Nanobody edits against a helical DUF2630 domain protein from Ancylobacter

The target was a DUF2630 domain-containing protein from the bacterium Ancylobacter; the chain used here may be only one domain of it. "DUF" marks a domain of unknown function. Nothing described below was ever made or assayed: the structures and the binding effects alike are computed.

Target sequence: MPKDRTMTDNPNLTDLLSELEAALEDHSYALHTARRPSLTLEDRLAIVRASRETWQRLVVARRALDEAVGVVC

The site lay mostly on helices, with a short loop contributing Arg36 and Leu39. It was a mixed surface. Glu19, Glu25, Asp26, Asp43 and Glu53 supplied negative charge, Arg36, Arg49 and Arg57 supplied positive charge, and Ala22, Ala30, Ala46, Ile47 and Ala50 offered small greasy patches. Tyr29 and Thr33 added an aromatic ring and a hydroxyl.

The binder was a nanobody, a single antibody domain that usually reaches its target through three loops, CDR1 to CDR3. Its residues are numbered sequentially along the chain, not by an antibody scheme.

Starting binder sequence: DVQLQASGGGSVQAGGSLRLSCVASQNILDLSIMGWYRQVPGSQRERVALIVGTVPHYAGSVEGRFTISRDNAKNSIYLQMNNLKPEDSAVYYCRATNNNGYWGQGTQVTVSS

In the starting model, CDR1 placed Ser32 and Ile33 near the target's Ala50, CDR2 ran from Leu50 on Tyr29 to His57 on Thr33, and CDR3 placed Arg95 in a salt bridge with Asp26. Framework Arg47 hydrogen-bonded to Tyr29. This design was the first current lead.

The first mutant was P56Q/T97Y/N100E. In CDR2, the backbone of Pro56 had hydrogen-bonded to target Arg36. In CDR3, Thr97 had lightly touched Asp26, Glu53 and Arg57, and Asn100 had come near Arg57. The mutant was a poorer predicted binder, so the lead was unchanged. The model gave no trustworthy placement for it, which leaves the cause open and the three edits inseparable.

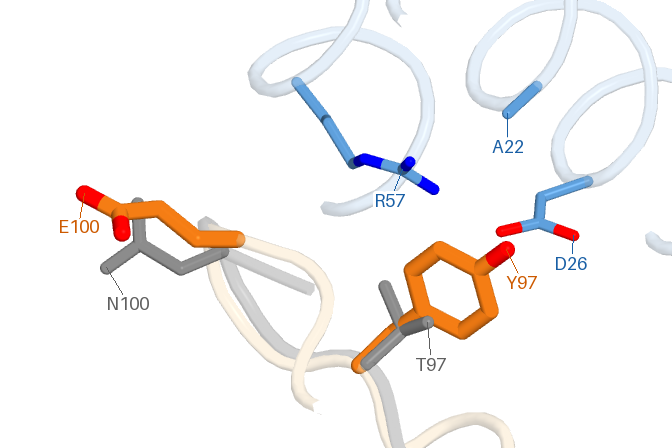
T97Y and N100E laid onto the earlier design's pose near target Ala22, Asp26 and Arg57, with the old side chains in gray, the new ones in orange and the target's residues in blue. Throughout, dashed lines are the polar contacts of just the one model drawn; the text goes by what most predictions agree on, which may be fewer bonds.

Next came D30N/S32Q/L50F. Asp30 in CDR1 had no steady contact with the target. Ser32, also in CDR1, rested against Ala50 and hydrogen-bonded to Glu53, while Leu50 in CDR2 sat against Tyr29. Together the edits were predicted to be deleterious, and the lead stayed. Again no reliable pose emerged. Gln and Phe are both larger than the residues they replaced, so crowding is a possible reason, but only an inference.

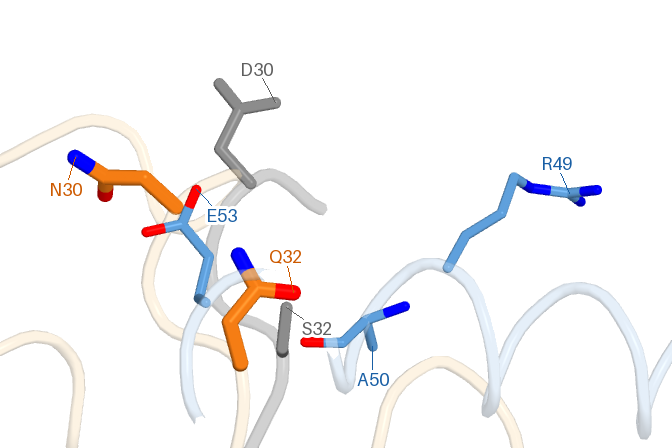
S32Q and D30N near target Arg49, Ala50 and Glu53.

V52P/H57Y changed two CDR2 positions. Val52 had made a greasy contact with Ile47 of the target, and His57 had both hydrogen-bonded to Thr33 and lain against it. By the model, this mutant was less likely to bind than the current lead, which was kept. Its contacts could not be read with confidence. Proline is rigid and may have disturbed the loop, though the pairing hides how much either edit mattered.

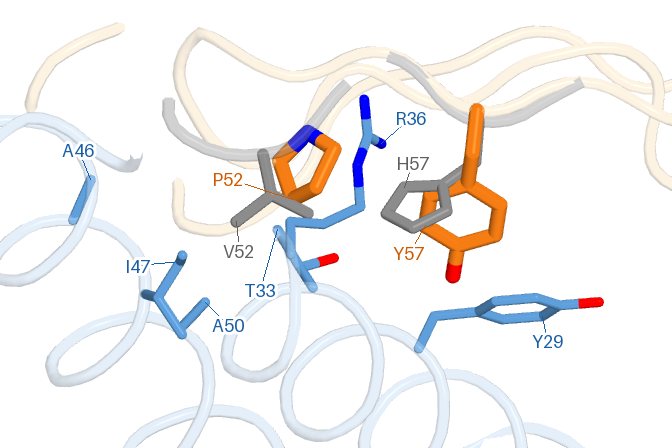
V52P and H57Y laid onto the earlier design's pose near target Tyr29, Thr33, Arg36, Ala46, Ile47 and Ala50.

N99H was a single edit in CDR3. Asn99 had made only light contact with the target's Glu53, Gln56 and Arg57. Predicted binding was weaker with His, and the lead did not change. Because this edit stood alone, the loss belongs to it, at least in that starting background. Without a dependable pose, however, the contacts do not explain it.

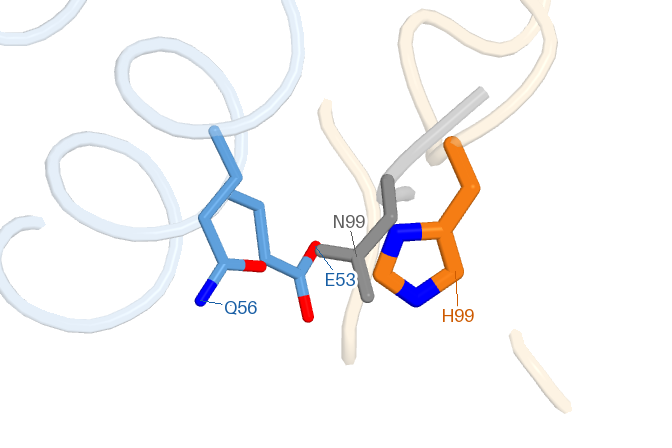
N99H laid onto the earlier design's pose near target Glu53 and Gln56.

G101R was another single edit, at the far end of CDR3. Gly101 has no side chain beyond a hydrogen, and it had only brushed Arg57. The mutant was a far better predicted binder and became the current lead. Arg101 formed a salt bridge with target Glu19 and lay against Ala22 and Arg57. The likely reason is the new pairing of opposite charges, which seems to have outweighed the nearby like charge of Arg57.

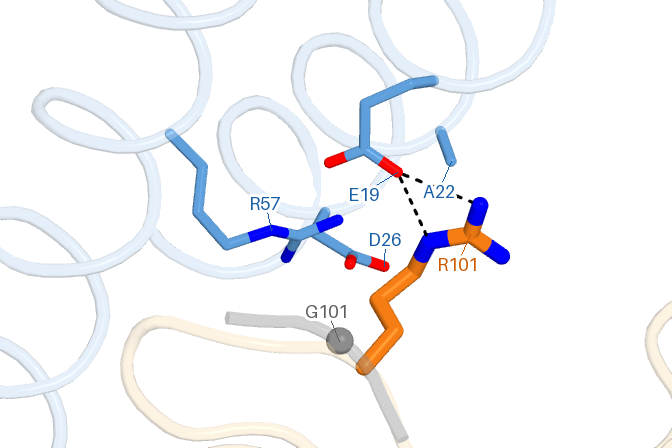
G101R near target Glu19, Ala22, Asp26 and Arg57.

D30W/T54Y was built on that lead. The backbone of Asp30 now hydrogen-bonded to target Arg49. In CDR2, Thr54 met Asp43 through hydrogen bonds from both its backbone and its side chain, and also lay against it. The mutant was predicted to be strongly harmful, and the lead held. No new pose could be trusted. Both replacements are bulky and aromatic, so a poor fit is a fair guess, but the harm cannot be assigned to either one.

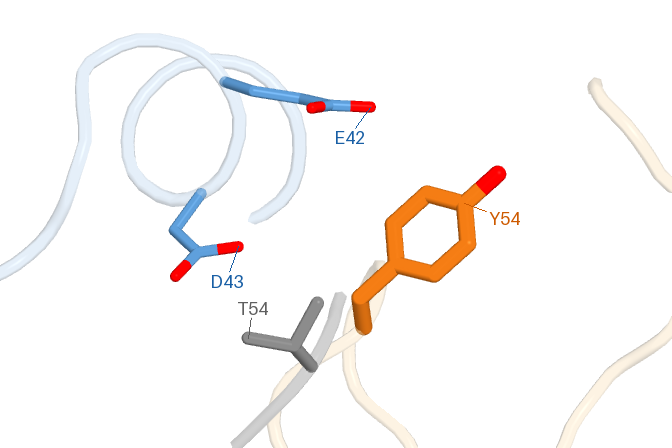
T54Y near target Glu42 and Asp43.

L31F/V52I/V55I enlarged three side chains. Leu31 in CDR1 had no steady target contact. Val52 lay against Thr33 and Ile47, and Val55, also in CDR2, against Thr33, Arg36 and Asp43. This mutant was more likely to bind, by the model, and replaced the lead. Ile52 now reached Tyr29, Ala30 and Ile47, Ile55 added Leu39 to its earlier neighbors, and Phe31 came near Arg49. Ser32 also gained contact with Arg49. Greater greasy contact in CDR2 is a plausible reason, but the edits were not tested apart.

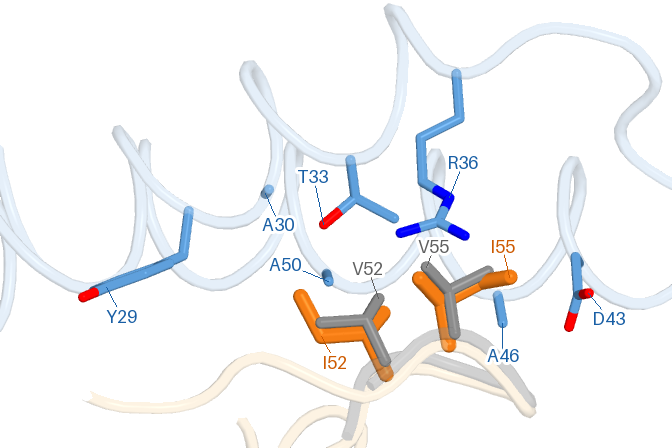
V52I and V55I near target Tyr29, Ala30, Thr33, Arg36, Asp43, Ala46 and Ala50.

N99T returned to the CDR3 position beside Glu53 and Arg57, which Asn99 touched only lightly in the new lead. The edit was predicted to be neutral, and the lead was retained. Thr99 settled against Glu53. Both side chains are small, polar and uncharged, which may be why the exchange cost so little.

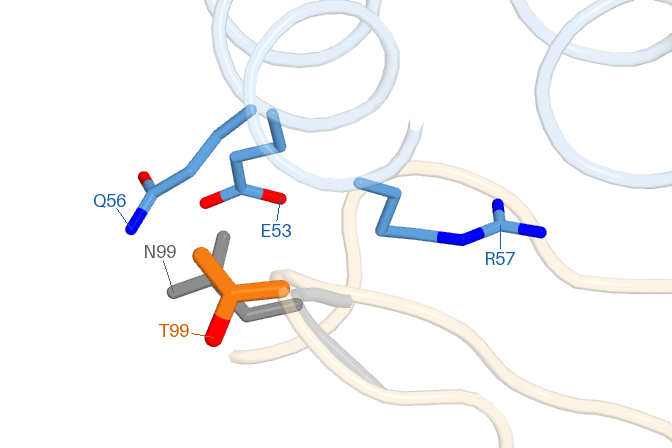
N99T near target Glu53, Gln56 and Arg57.

L29S/T97P combined a CDR1 edit with a CDR3 edit. Leu29 had used its backbone to hydrogen-bond to Arg49, and Thr97 had made slight contact with Asp26 and Arg57. Predicted binding was much weaker, so the lead remained. Ser29 lost its contact, Pro97 moved against Glu53, and Thr54 lost its hydrogen bonds to Asp43. Ser32 now bonded to Glu53 through its backbone instead of its side chain. Tyr37 gained a hydrogen bond to Asp26, and Ile33 touched target Thr54. Losing the polar contacts at Asp43 probably hurt, but the pair does not show which edit caused the shift.

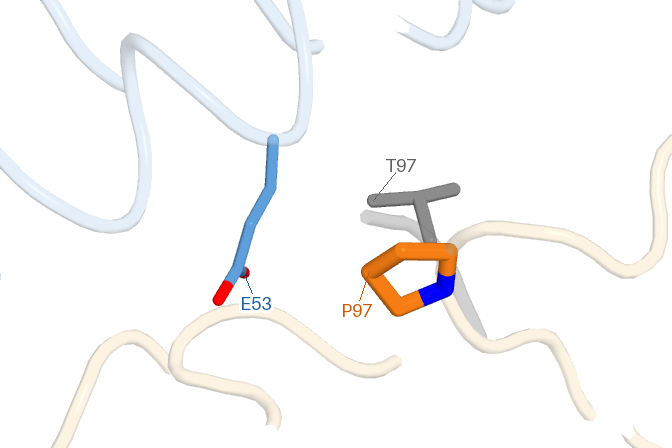
T97P near target Glu53, with the old binder laid onto the new pose.

T97I tested the same CDR3 position alone. Thr97 still had only its light contacts with Asp26 and Arg57. Ile was predicted to be deleterious, and the lead stayed in place. The new side chain lay against Asp26, while Arg101 lost its contact with Ala22. A greasy side chain against a charged Asp is a poor chemical match, which may account for the loss.

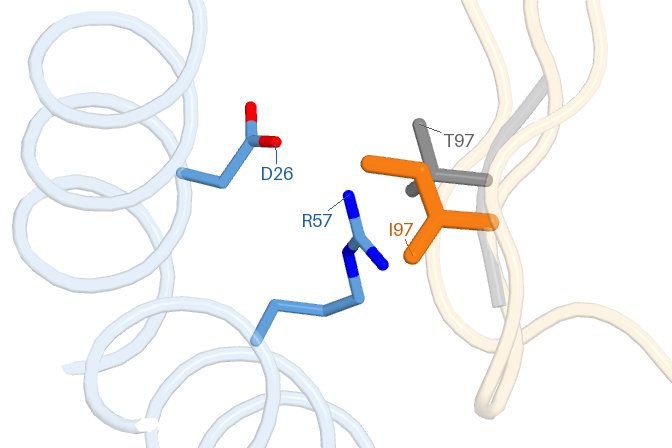
T97I near target Asp26 and Arg57.

I55Y put an aromatic residue in CDR2. Ile55 had lain against the target's Thr33, Arg36, Leu39 and Asp43. The mutant was a poorer predicted binder, so nothing was carried forward. Tyr55 gained a hydrogen bond to Arg36 but lost Leu39 and Asp43, and Thr54 no longer lay against Asp43. Ile52 did pick up Ala46, and His57 picked up His32. The likely reason is that one polar contact did not repay the lost fit.

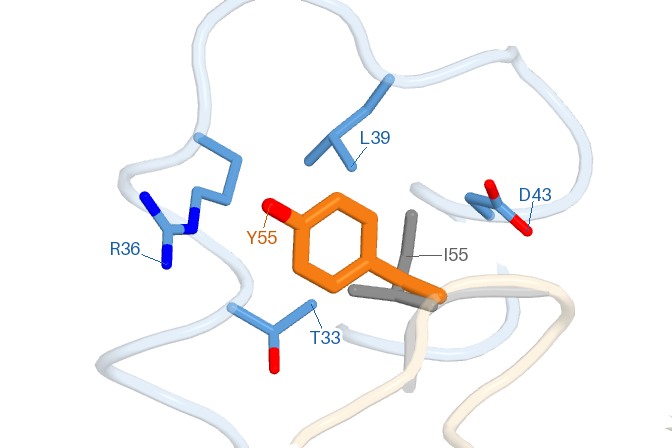
I55Y near target Thr33, Arg36, Leu39 and Asp43.

L29S/I55V/P56G joined edits in CDR1 and CDR2. In the lead, the backbone of Leu29 hydrogen-bonded to Arg49, Ile55 held its broad greasy contact, and Pro56 only grazed Arg36. As a set, the edits were predicted to be harmless, with no real change, and the lead was kept. Ser29 preserved the backbone bond, Val55 lost only Leu39, and the backbone of Gly56 bonded to Arg36. Ile52 gained Ala50, while Ser32 lost Arg49. These small exchanges may have balanced out.

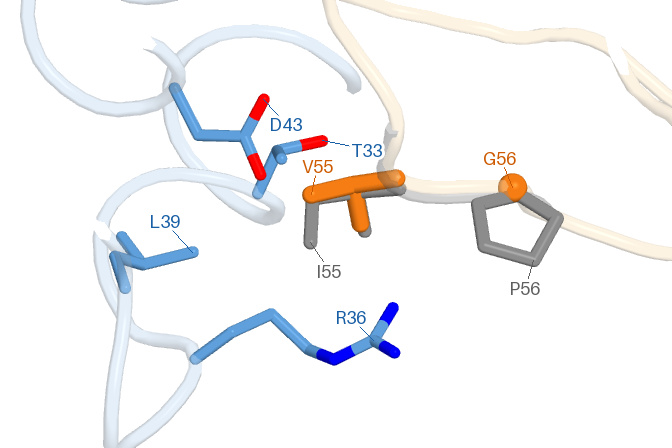
I55V and P56G near target Thr33, Arg36, Leu39 and Asp43.

R95H altered the CDR3 residue whose salt bridge held target Asp26. Its predicted effect was about nil, and the lead stood. His95 made no steady contact, but framework Arg47 formed a salt bridge with Asp26 in its place, while Ile52 lost Tyr29. The likely reason for the small effect is that another positive charge stood close enough to answer Asp26.

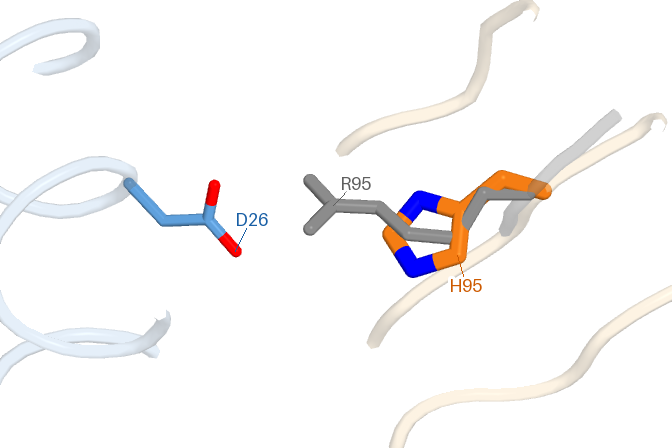
R95H near target Asp26.

M34L/T97A paired a CDR1 edit with a CDR3 edit. Met34 had no steady contact with the target, and Thr97 made its usual slight contact with Asp26 and Arg57. The pair was predicted to be beneficial and became the current lead. Leu34 still did not touch the target, Ala97 stayed near Asp26, Glu53 and Arg57, and Asn99 now lay against Glu53. That firmer contact may have helped, but the gain cannot be divided between the edits.

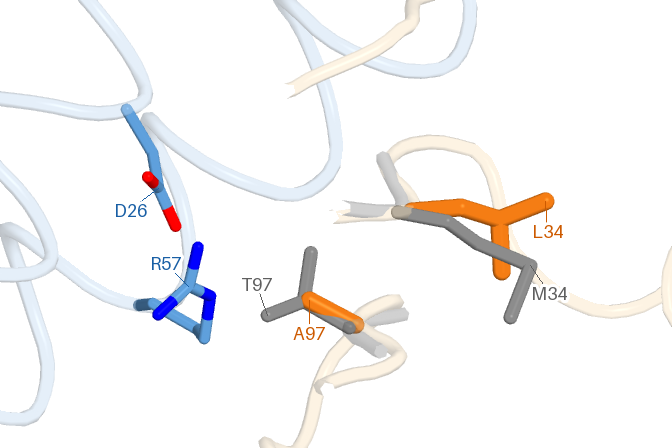
T97A and M34L near target Asp26 and Arg57.

I33L/I52V exchanged aliphatic residues in CDR1 and CDR2. Ile33 had lain against Asp26 and Ala50, and Ile52 against Tyr29, Ala30 and Ile47. Predicted binding was weaker, and the lead persisted. Leu33 lost Ala50, while Val52 lost Tyr29 and Ala30 but touched Thr33. Reduced greasy contact is the likely reason, though the two edits remain entangled.

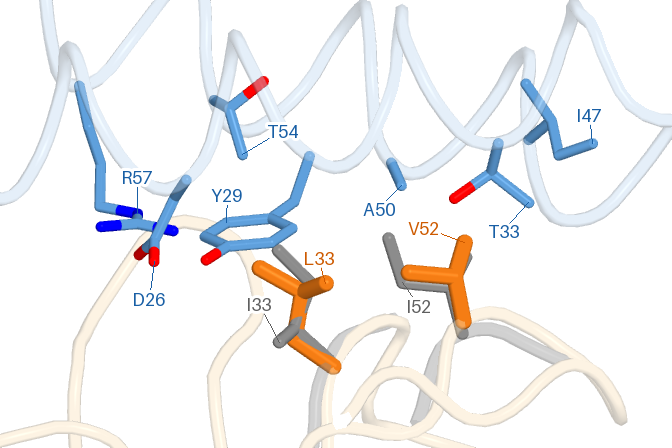
I52V and I33L near target Asp26, Tyr29, Thr33, Ile47, Ala50, Thr54 and Arg57.

I55Y/N99K/N100D again put Tyr at CDR2 position 55, this time with two charged CDR3 residues. Ile55 had its broad contact, Asn99 lay against Glu53, and Asn100 lightly touched Arg57. The mutant was less likely to bind, by the model, and was not adopted. Tyr55 kept Thr33 and Arg36 but lost Leu39 and Asp43. Lys99 only skimmed Glu53, Gln56 and Arg57, and Asp100 still barely met Arg57. The lost contact at position 55 fits the earlier I55Y result, but the shares of the other edits are unknown.

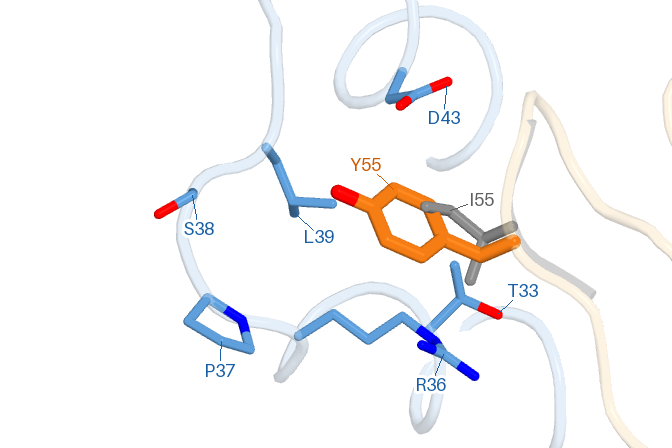
I55Y near target Thr33, Arg36, Pro37, Ser38, Leu39 and Asp43.

That closed the series. The best predicted binder was the M34L/T97A mutant, which also carried G101R and L31F/V52I/V55I. It was predicted to be a far better binder than the starting design.

Final binder sequence: DVQLQASGGGSVQAGGSLRLSCVASQNILDFSILGWYRQVPGSQRERVALIIGTIPHYAGSVEGRFTISRDNAKNSIYLQMNNLKPEDSAVYYCRAANNNRYWGQGTQVTVSS

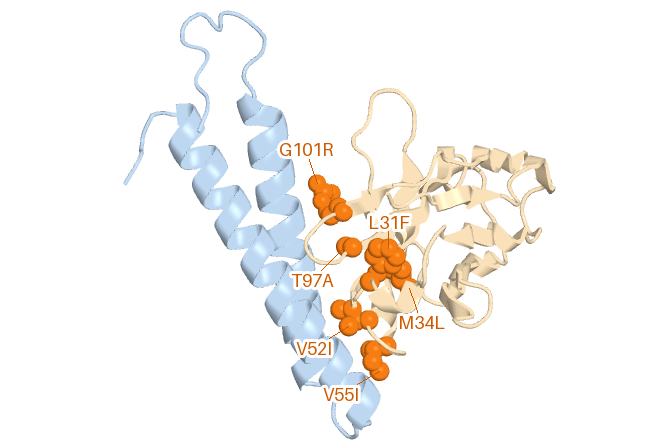
The whole final complex, with the target in pale blue, the binder in pale orange and the side chains that differ from the start as orange spheres.

What does this target want from a binder? The predictions favor positive charge facing its acidic residues. Arg101, opposite Glu19, has the clearest support, since G101R was a large gain on its own. Arg95 pairs with Asp26, but His was tolerated there, with Arg47 able to take over. In the final model, Arg47 bonds to Tyr29 and forms a salt bridge with Glu25.

In CDR2, position 55 favors a branched aliphatic side chain. Ile and Val both served, while Tyr was worse alone and again in a combination. Ile also looks suitable at 52, where Pro and a return to Val appeared only in losing combinations. Thr54, which bonds to Asp43, and His57, which bonds to Thr33, are best kept, although their replacements were never isolated.

In CDR1, Ser32 against Glu53 and Ile33 against Asp26 and Ala50 are sensible to preserve, with the same caution. In CDR3, position 97 seems to want something small: Ala was part of a gain, Ile alone was harmful, and Tyr and Pro fell in losing sets. At 99, small and polar Asn or Thr is favored over His, and Lys has only a losing combination behind it. Overall, the predictions advise against bulk or greasy groups beside the acidic residues, and against trading a broad aliphatic contact for a single polar one.